The target is a protein adenylyltransferase from Methanomicrobiales, with the sequence MPGLIARPRRKSPVIKKLEAAAPAIRSTFGVTRIGIFGSFARGEETKKSDVDVVVDFAEGHATLKNFVALAERLEALFMRNVDLITVEGIDKYIRPRIEAEVIWIEG

The starting binder is a nanobody, numbered sequentially along its chain: EVQLVESGGRLVRTGGSLRLSCAASGSISIIDEMGWFRQAPGKEREVVALIYLASGSTWHADFVKGRFTISRDNAKNTVYLQMNSLKPEDTAVYYCAALDFRQSKVYWGQGTQVTVSS

Computed backbone of the complex, before any changes:
Amino acid sequence: MPGLIARPRRKSPVIKKLEAAAPAIRSTFGVTRIGIFGSFARGEETKKSDVDVVVDFAEGHATLKNFVALAERLEALFMRNVDLITVEGIDKYIRPRIEAEVIWIEG
Amino acid sequence: EVQLVESGGRLVRTGGSLRLSCAASGSISIIDEMGWFRQAPGKEREVVALIYLASGSTWHADFVKGRFTISRDNAKNTVYLQMNSLKPEDTAVYYCAALDFRQSKVYWGQGTQVTVSS
Repeated sequence: MPGLIARPRRKSPVIKKLEAAAPAIRSTFGVTRIGIFGSFARGEETKKSDVDVVVDFAEGHATLKNFVALAERLEALFMRNVDLITVEGIDKYIRPRIEAEVIWIEG
Repeated sequence: EVQLVESGGRLVRTGGSLRLSCAASGSISIIDEMGWFRQAPGKEREVVALIYLASGSTWHADFVKGRFTISRDNAKNTVYLQMNSLKPEDTAVYYCAALDFRQSKVYWGQGTQVTVSS
């Protein structure tokens, strides 16, 4: 049965875009961690899928203005709607699943 | 779990005044900051004014300073935007937003249209 040529799993364009933008996002918005979860992390996204993003802010940077500005920057970067939430905002019943699937961005 | 409902948007003439309201309902004890944003056609959304509900401290964007004032009611579940000396460039959909005290999620209203005619 089938040859076990494992195809390399290519990163989603969303992940590649975020990796490239991460240094600017960290410095501009005071972000300490940023990651992709949900359908884009599982490789199950469709043309209509929103991008689920989880973030940690440095002390003093988790403000309404900063949160909105970051979400809008990410929407422009991905050309898609973004659902942005902090690590602390993840519902406790689904947190283990999200933490297991999240793709944290180095950079 | 938090719903925001804006009201008060309408057509007004240049130089006129208008007050917008944003009523919060649901799990409102978690809200620590609220604000007004606006978006005109073909433009990016921009922050207009912010208020920290516990302290009452406010902030206003430079382009509205001296003309717009954000405030809140005593129950801290409704915020207002008093808009004076309106100009045609103030024409936009105005959105209310709220951030919870764990700073984990932003809630948005559906928006209210303000149109300033010459």

Every structure and binding effect described here is a computational prediction rather than a measurement.

The first step, E33->M in the binder's CDR1, is predicted to make binding far worse than in the starting design, which serves as the reference until a variant improves on it. E33 lies against target L64 and hydrogen-bonds to its backbone. A methionine side chain cannot replace that bond, which may be why the variant has no reliable placement on the target.

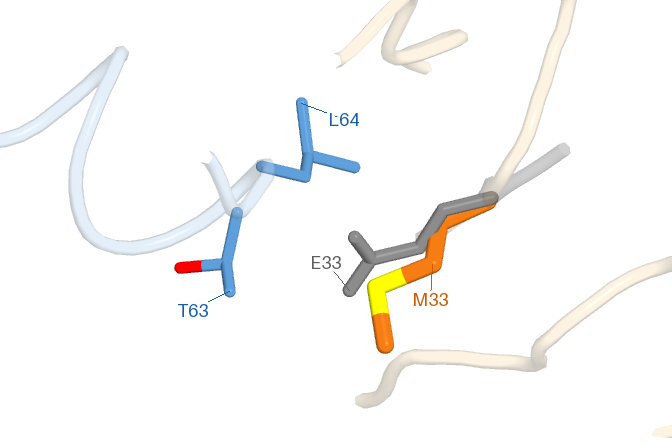
E33->M overlaid on the earlier pose, with the old side chain in gray, the new in orange and target T63 and L64 in blue. Throughout, dashed lines are the polar contacts of just the one model drawn; the description keeps to bonds found in a majority of the models.

When E33->Y is set against the reference, the reference has a large advantage in computed binding. No convincing complex forms. Tyrosine can make hydrogen bonds, but its hydroxyl sits at the end of a rigid ring, probably poorly placed for the target backbone that glutamate reaches.

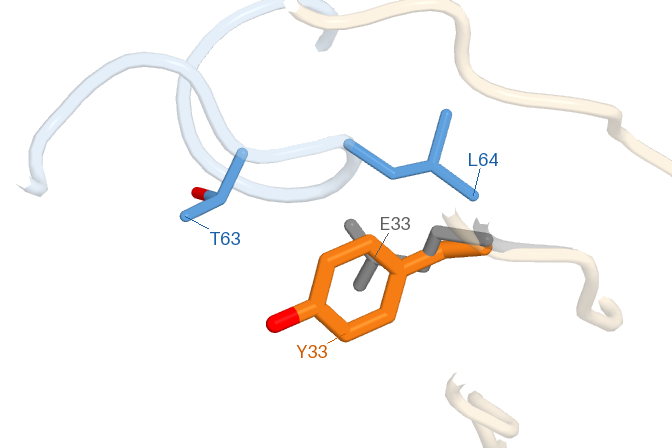
E33->Y overlaid on the earlier pose, beside target T63 and L64.

Introduced into CDR3, R102->Y is a severe setback for predicted binding. The arginine sits near the like charge of target R95, but it also rests on target E88 and bonds to its backbone. With tyrosine the pose becomes uncertain, suggesting that those contacts outweigh any repulsion.

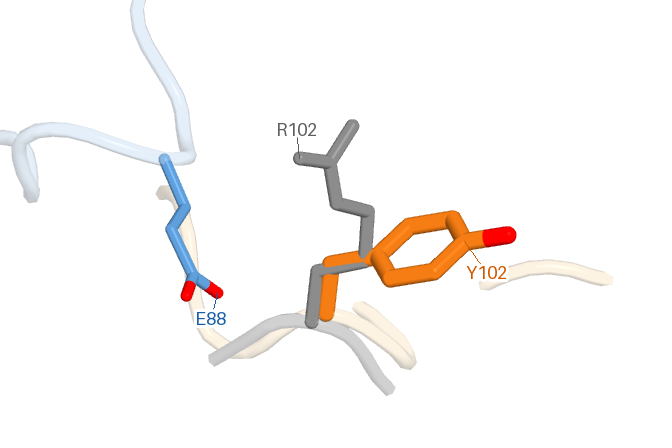
R102->Y beside target E88.

The modelled outcome of A97->Y, also in CDR3, is a large loss of binding. The alanine methyl group meets target L64 directly, so an aromatic ring probably takes up space that the leucine needs. The variant finds no dependable pose.

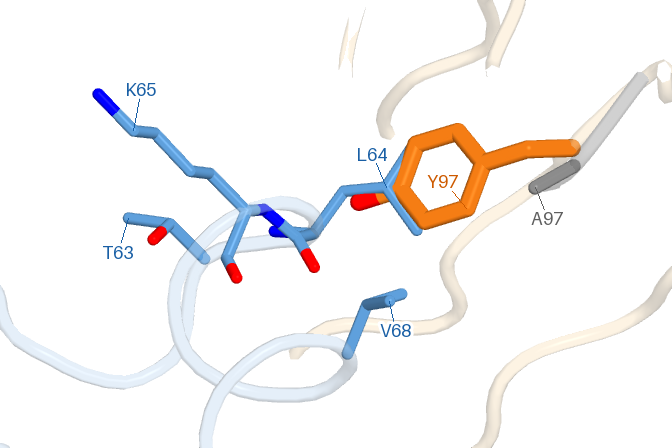
A97->Y overlaid on the earlier pose, with target T63, L64, K65 and V68.

With M34->V in CDR1, predicted binding improves, and the variant becomes the reference. Both residues only graze target L64, so the contacts do not explain the gain. An indirect effect of the shorter, branched side chain on the loop is possible.

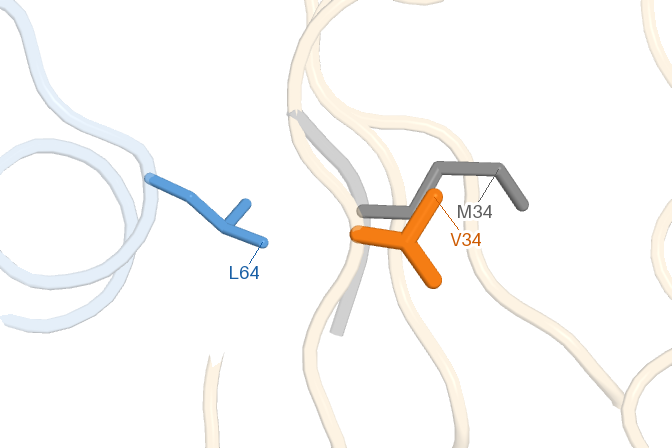
M34->V near target L64.

If A97->D is made, the binder is expected to bind far worse. Its position on the target is no longer well defined. Aspartate brings extra bulk and a charge to the spot where alanine touches target L64, and burying a carboxylate against a leucine is likely to be costly.

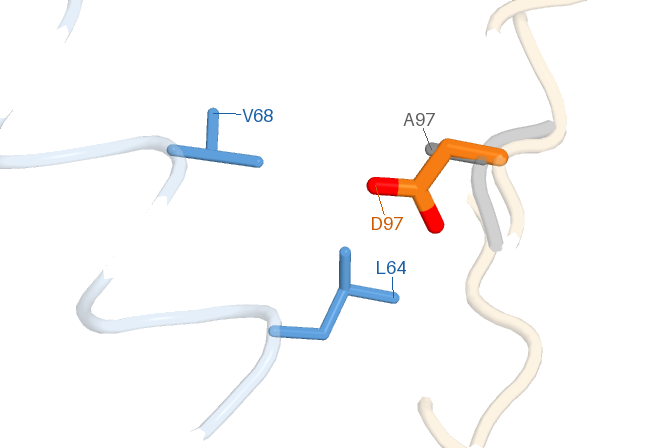
A97->D overlaid on the earlier pose, with target L64 and V68.

The next step combines V34->E in CDR1 with L99->F and V106->M in CDR3, and the prediction is much weaker binding. In the reference, L99 and V106 both contact target L64 and F67, with L99 also reaching target T63 and V106 target V68. Larger side chains may disturb this close fit, or the new charge may unsettle CDR1. The variant yields no trustworthy structure, and the three effects cannot be separated.

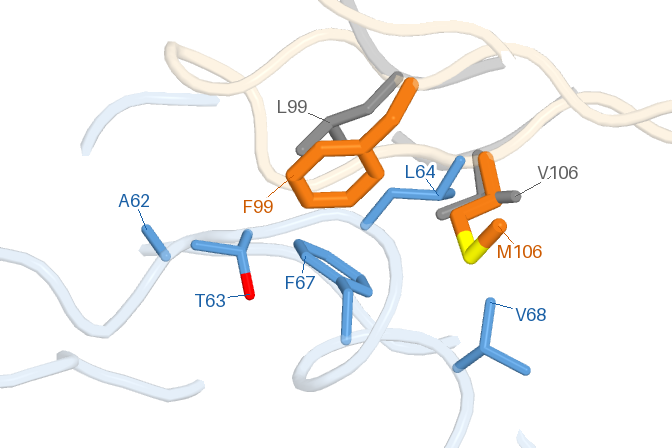
L99->F and V106->M overlaid on the earlier pose, around target L64, F67 and V68.

Comparing the reference with a variant carrying E33->F and the CDR2 substitutions L50->R and W59->E, computed binding strongly favors the reference. The variant cannot be placed with confidence. Phenylalanine gives up the bond to the target L64 backbone, and arginine puts a charge where L50 meets that same leucine, whereas W59 only brushes target K65. Any of the three could contribute.

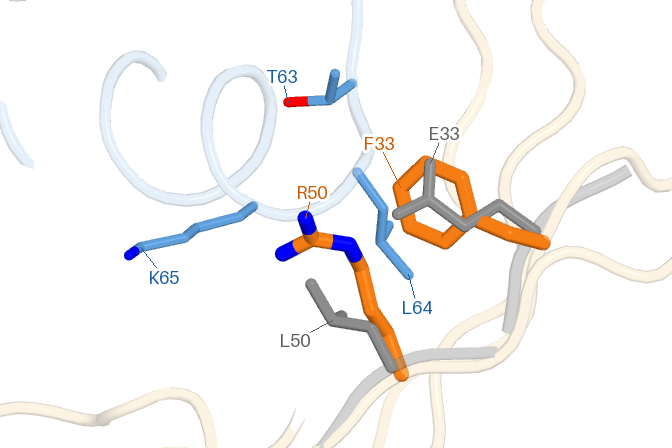
E33->F and L50->R overlaid on the earlier pose, with target T63, L64 and K65.

Introduced alone, L50->M is a major setback for modelled binding. Leucine sits against target L64, and although methionine is similarly hydrophobic, it leaves the pose unresolved. The branched shape may matter, but the contacts do not account for so large an effect.

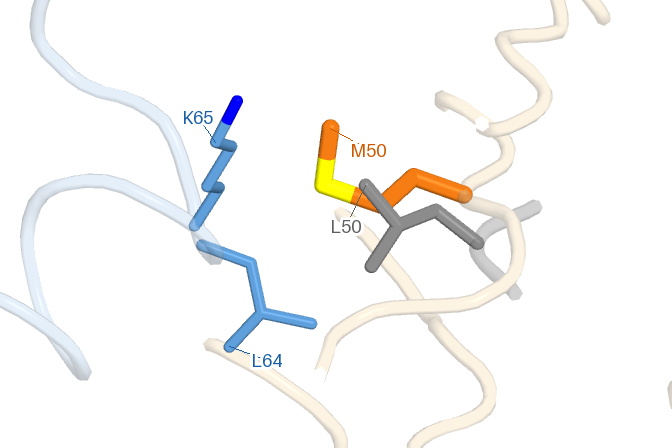
L50->M beside target L64 and K65.

The predicted result of A97->V is a large loss of binding. Valine keeps the nonpolar character suited to target L64, yet gives no credible complex. Since tyrosine, aspartate and valine all fare badly, the simplest inference is that binder position 97 has room only for a very small side chain.

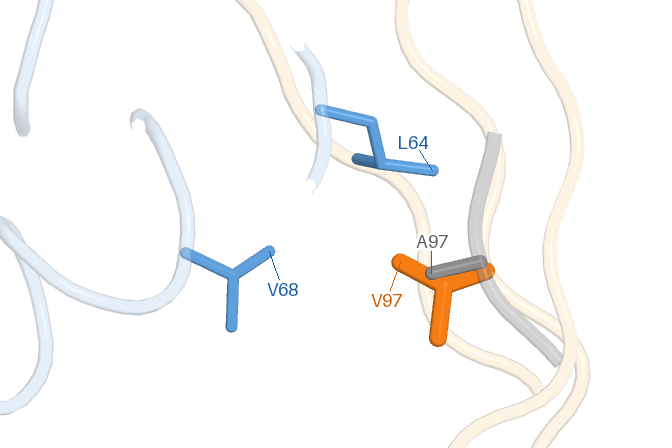
A97->V beside target L64 and V68.

For E33->M together with Q103->F and S104->E in CDR3, computed binding deteriorates sharply. In the reference, Q103 touches target A62 and bonds through its own backbone to target T86, while S104 rests on target G89. The variant has no settled pose, but because E33->M is already damaging alone, this says little about the other two substitutions.

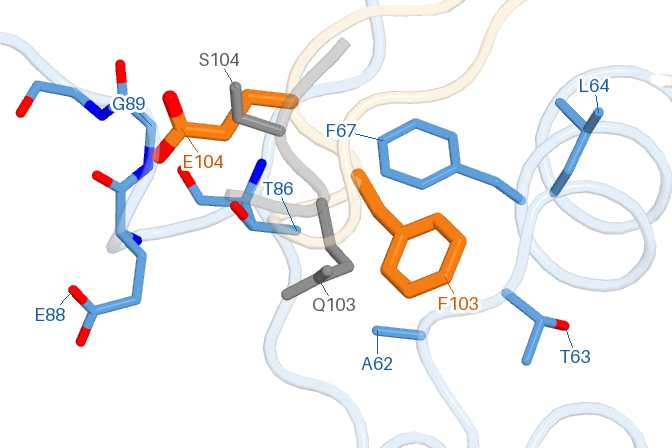
Q103->F and S104->E overlaid on the earlier pose, with target residues including A62, T86 and G89.

If E33->Q, Y52->F and F101->L are made, one in each CDR, the binder is expected to bind better, and all three pass into the reference. Q33 keeps the bond to the target L64 backbone, adds one to the backbone of target A62 and lies against target T63. Its amide can donate hydrogen bonds as well as accept them, which plausibly suits an exposed main chain. F52 settles onto target T63, which tyrosine hardly reached, and L101 meets target A62, whereas phenylalanine had no lasting contact.

Elsewhere, binder W59 now engages target K65, and S104 gains contact with target F67 and a bond to the target T86 backbone. Binder L99 loses its contact with T63, and Q103 its bond to T86. This step alone cannot apportion the gain.

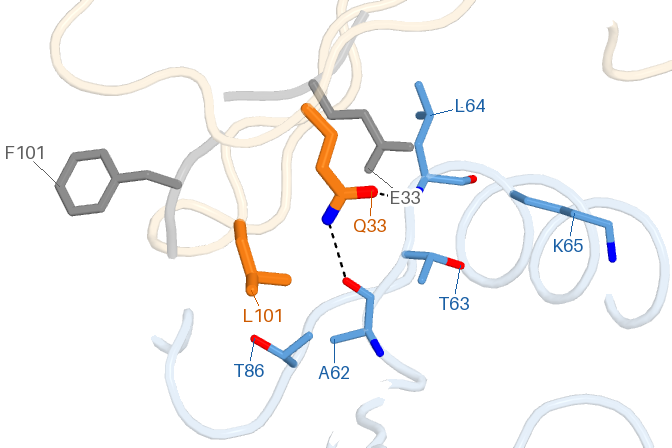
E33->Q and F101->L with target A62, T63, L64, K65 and T86.

The reversion F52->Y is predicted to bind worse, so phenylalanine stays. Restoring the hydroxyl largely removes the contact with target T63, and new packing between binder S104 and target T86 does not compensate. This isolates a benefit of F52, probably because the less polar ring sits more easily against the threonine.

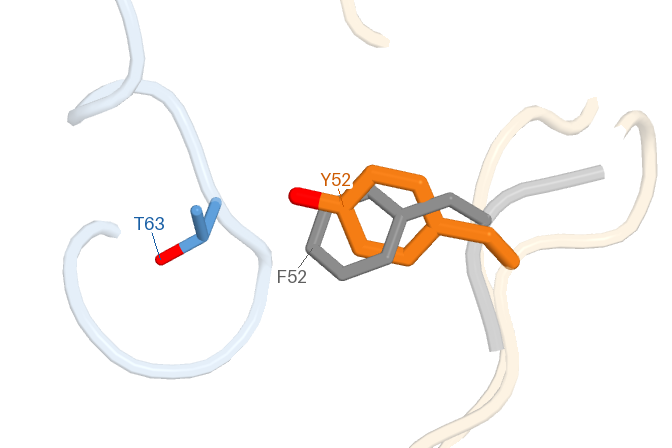
F52->Y beside target T63.

Between the reference and a variant with V34->Y, L50->E and L99->Y, predicted binding is about tied, and the reference is kept. Y34 still only grazes target L64. E50 leaves that leucine to contact target K65 and bond to its backbone, Y99 adds target T63 to its contacts, and binder Q33 loses its bond to target A62. Gains and losses may cancel, and in this combination leucine is not indispensable at position 50.

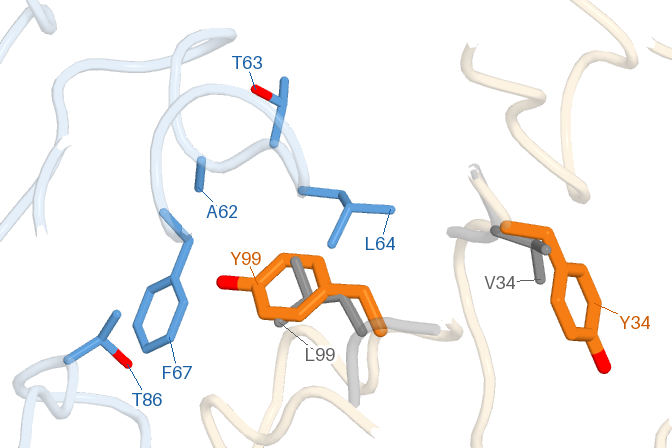
L99->Y and V34->Y with target A62, T63, L64, F67 and T86.

Introduced together, V34->L, L50->Y and S104->L are a setback for computed binding. L34 remains peripheral, while Y50 spreads over target T63, L64 and K65. L104 covers target F67, L84, I85 and T86, but lacks the hydrogen bonds that serine makes to T86. Broader packing may not repay those lost bonds, although no single substitution can be blamed.

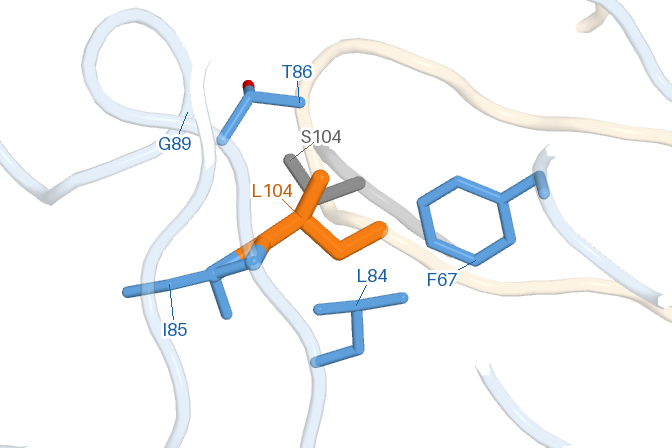
S104->L with target F67, L84, I85, T86 and G89.

The expected outcome of Q103->E is no real change in binding, and it is not carried forward. Either residue merely skims target G89, so the added charge apparently has little to interact with at this edge of CDR3.

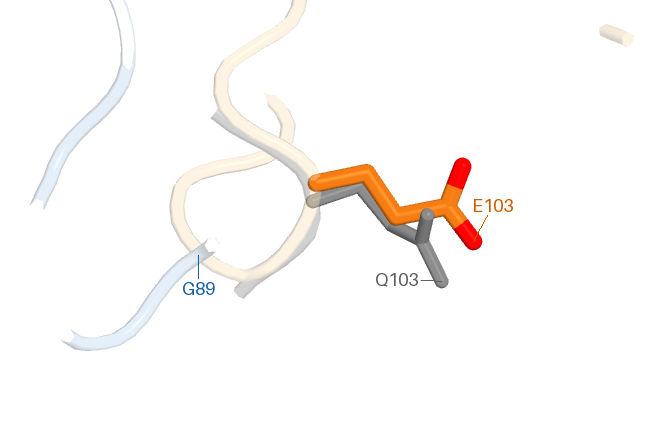
Q103->E near target G89.

With L50->D, F52->R and S104->N, modelled binding falls far below that of the reference. D50 gives up target L64 and scarcely reaches K65, while R52 has only glancing contact with target A62 and T63. N104 stays on target I85 but bonds to the backbone of G89 instead of T86, and binder L101 loses target A62. The combined loss of nonpolar packing is a likely cause.

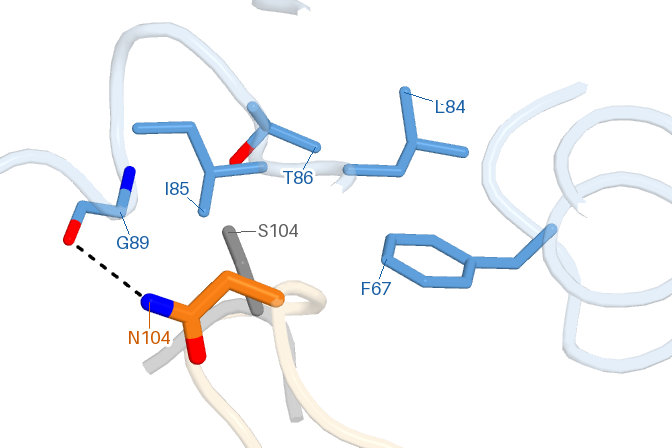
S104->N with target F67, L84, I85, T86 and G89.

If G35->K is made in CDR1, binding is predicted to be far worse. Glycine lies just within reach of target L64, so a long, charged side chain probably crowds either that leucine or the binder's own neighboring residues. No reliable pose emerges.

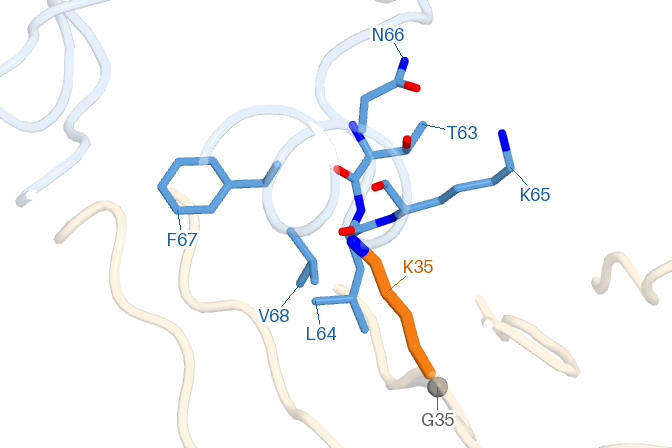
G35->K overlaid on the earlier pose, with target T63 through V68.

For D100->S in CDR3, the prediction is better binding, and the variant becomes the reference. Neither residue contacts the target consistently, and binder S104 loses its contact with target F67, so the interface offers no direct explanation. Removing the charge may alter the loop's preferred shape.

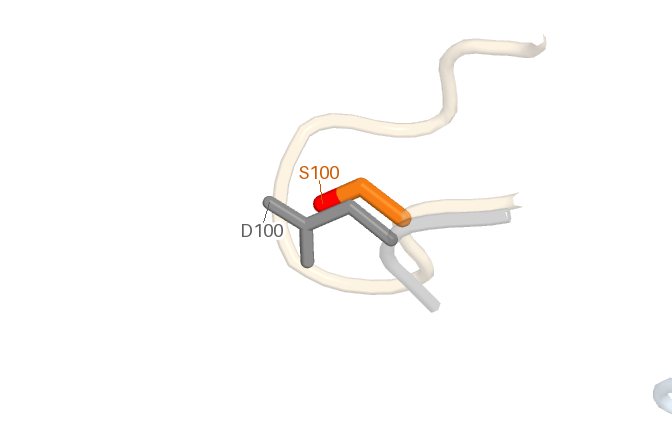
D100->S, with no target residue close enough to be drawn.

This last reference is the best design overall, carrying E33->Q, M34->V, Y52->F, D100->S and F101->L. It is predicted to bind far better than the starting design, with moderate confidence in the modelled interface. Its sequence is EVQLVESGGRLVRTGGSLRLSCAASGSISIIDQVGWFRQAPGKEREVVALIFLASGSTWHADFVKGRFTISRDNAKNTVYLQMNSLKPEDTAVYYCAALSLRQSKVYWGQGTQVTVSS

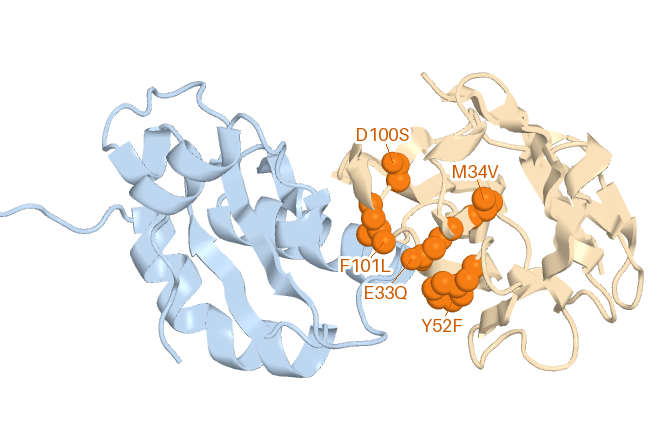
The final complex, with the target in pale blue, the binder in pale orange and side chains that differ from the start as orange spheres.

The predictions favor a binder that closely surrounds the target's helical L64, F67 and V68 with nonpolar side chains, supplied here by F37, L50, A97, L99, V106 and W108. Beside this patch, binder V47 and W59 meet target K65, and framework R45 forms a salt bridge with target E72. Along target A62 to L64, the favored arrangement is a hydrogen-bonding side chain such as glutamine at binder position 33, with phenylalanine at 52 and leucine at 101. Serine at 104, which bonds to target T86, also appears suitable, though its replacements occur only in combinations. Valine at 34 and serine at 100 are favored for reasons the contacts do not reveal.

The predictions argue against enlarging binder A97, and against lysine at 35, methionine or an aromatic ring at 33, methionine at 50, and tyrosine at 52 or 102. On the whole, they favor leaving room for target L64 and satisfying the nearby target backbone over adding bulk to the interface.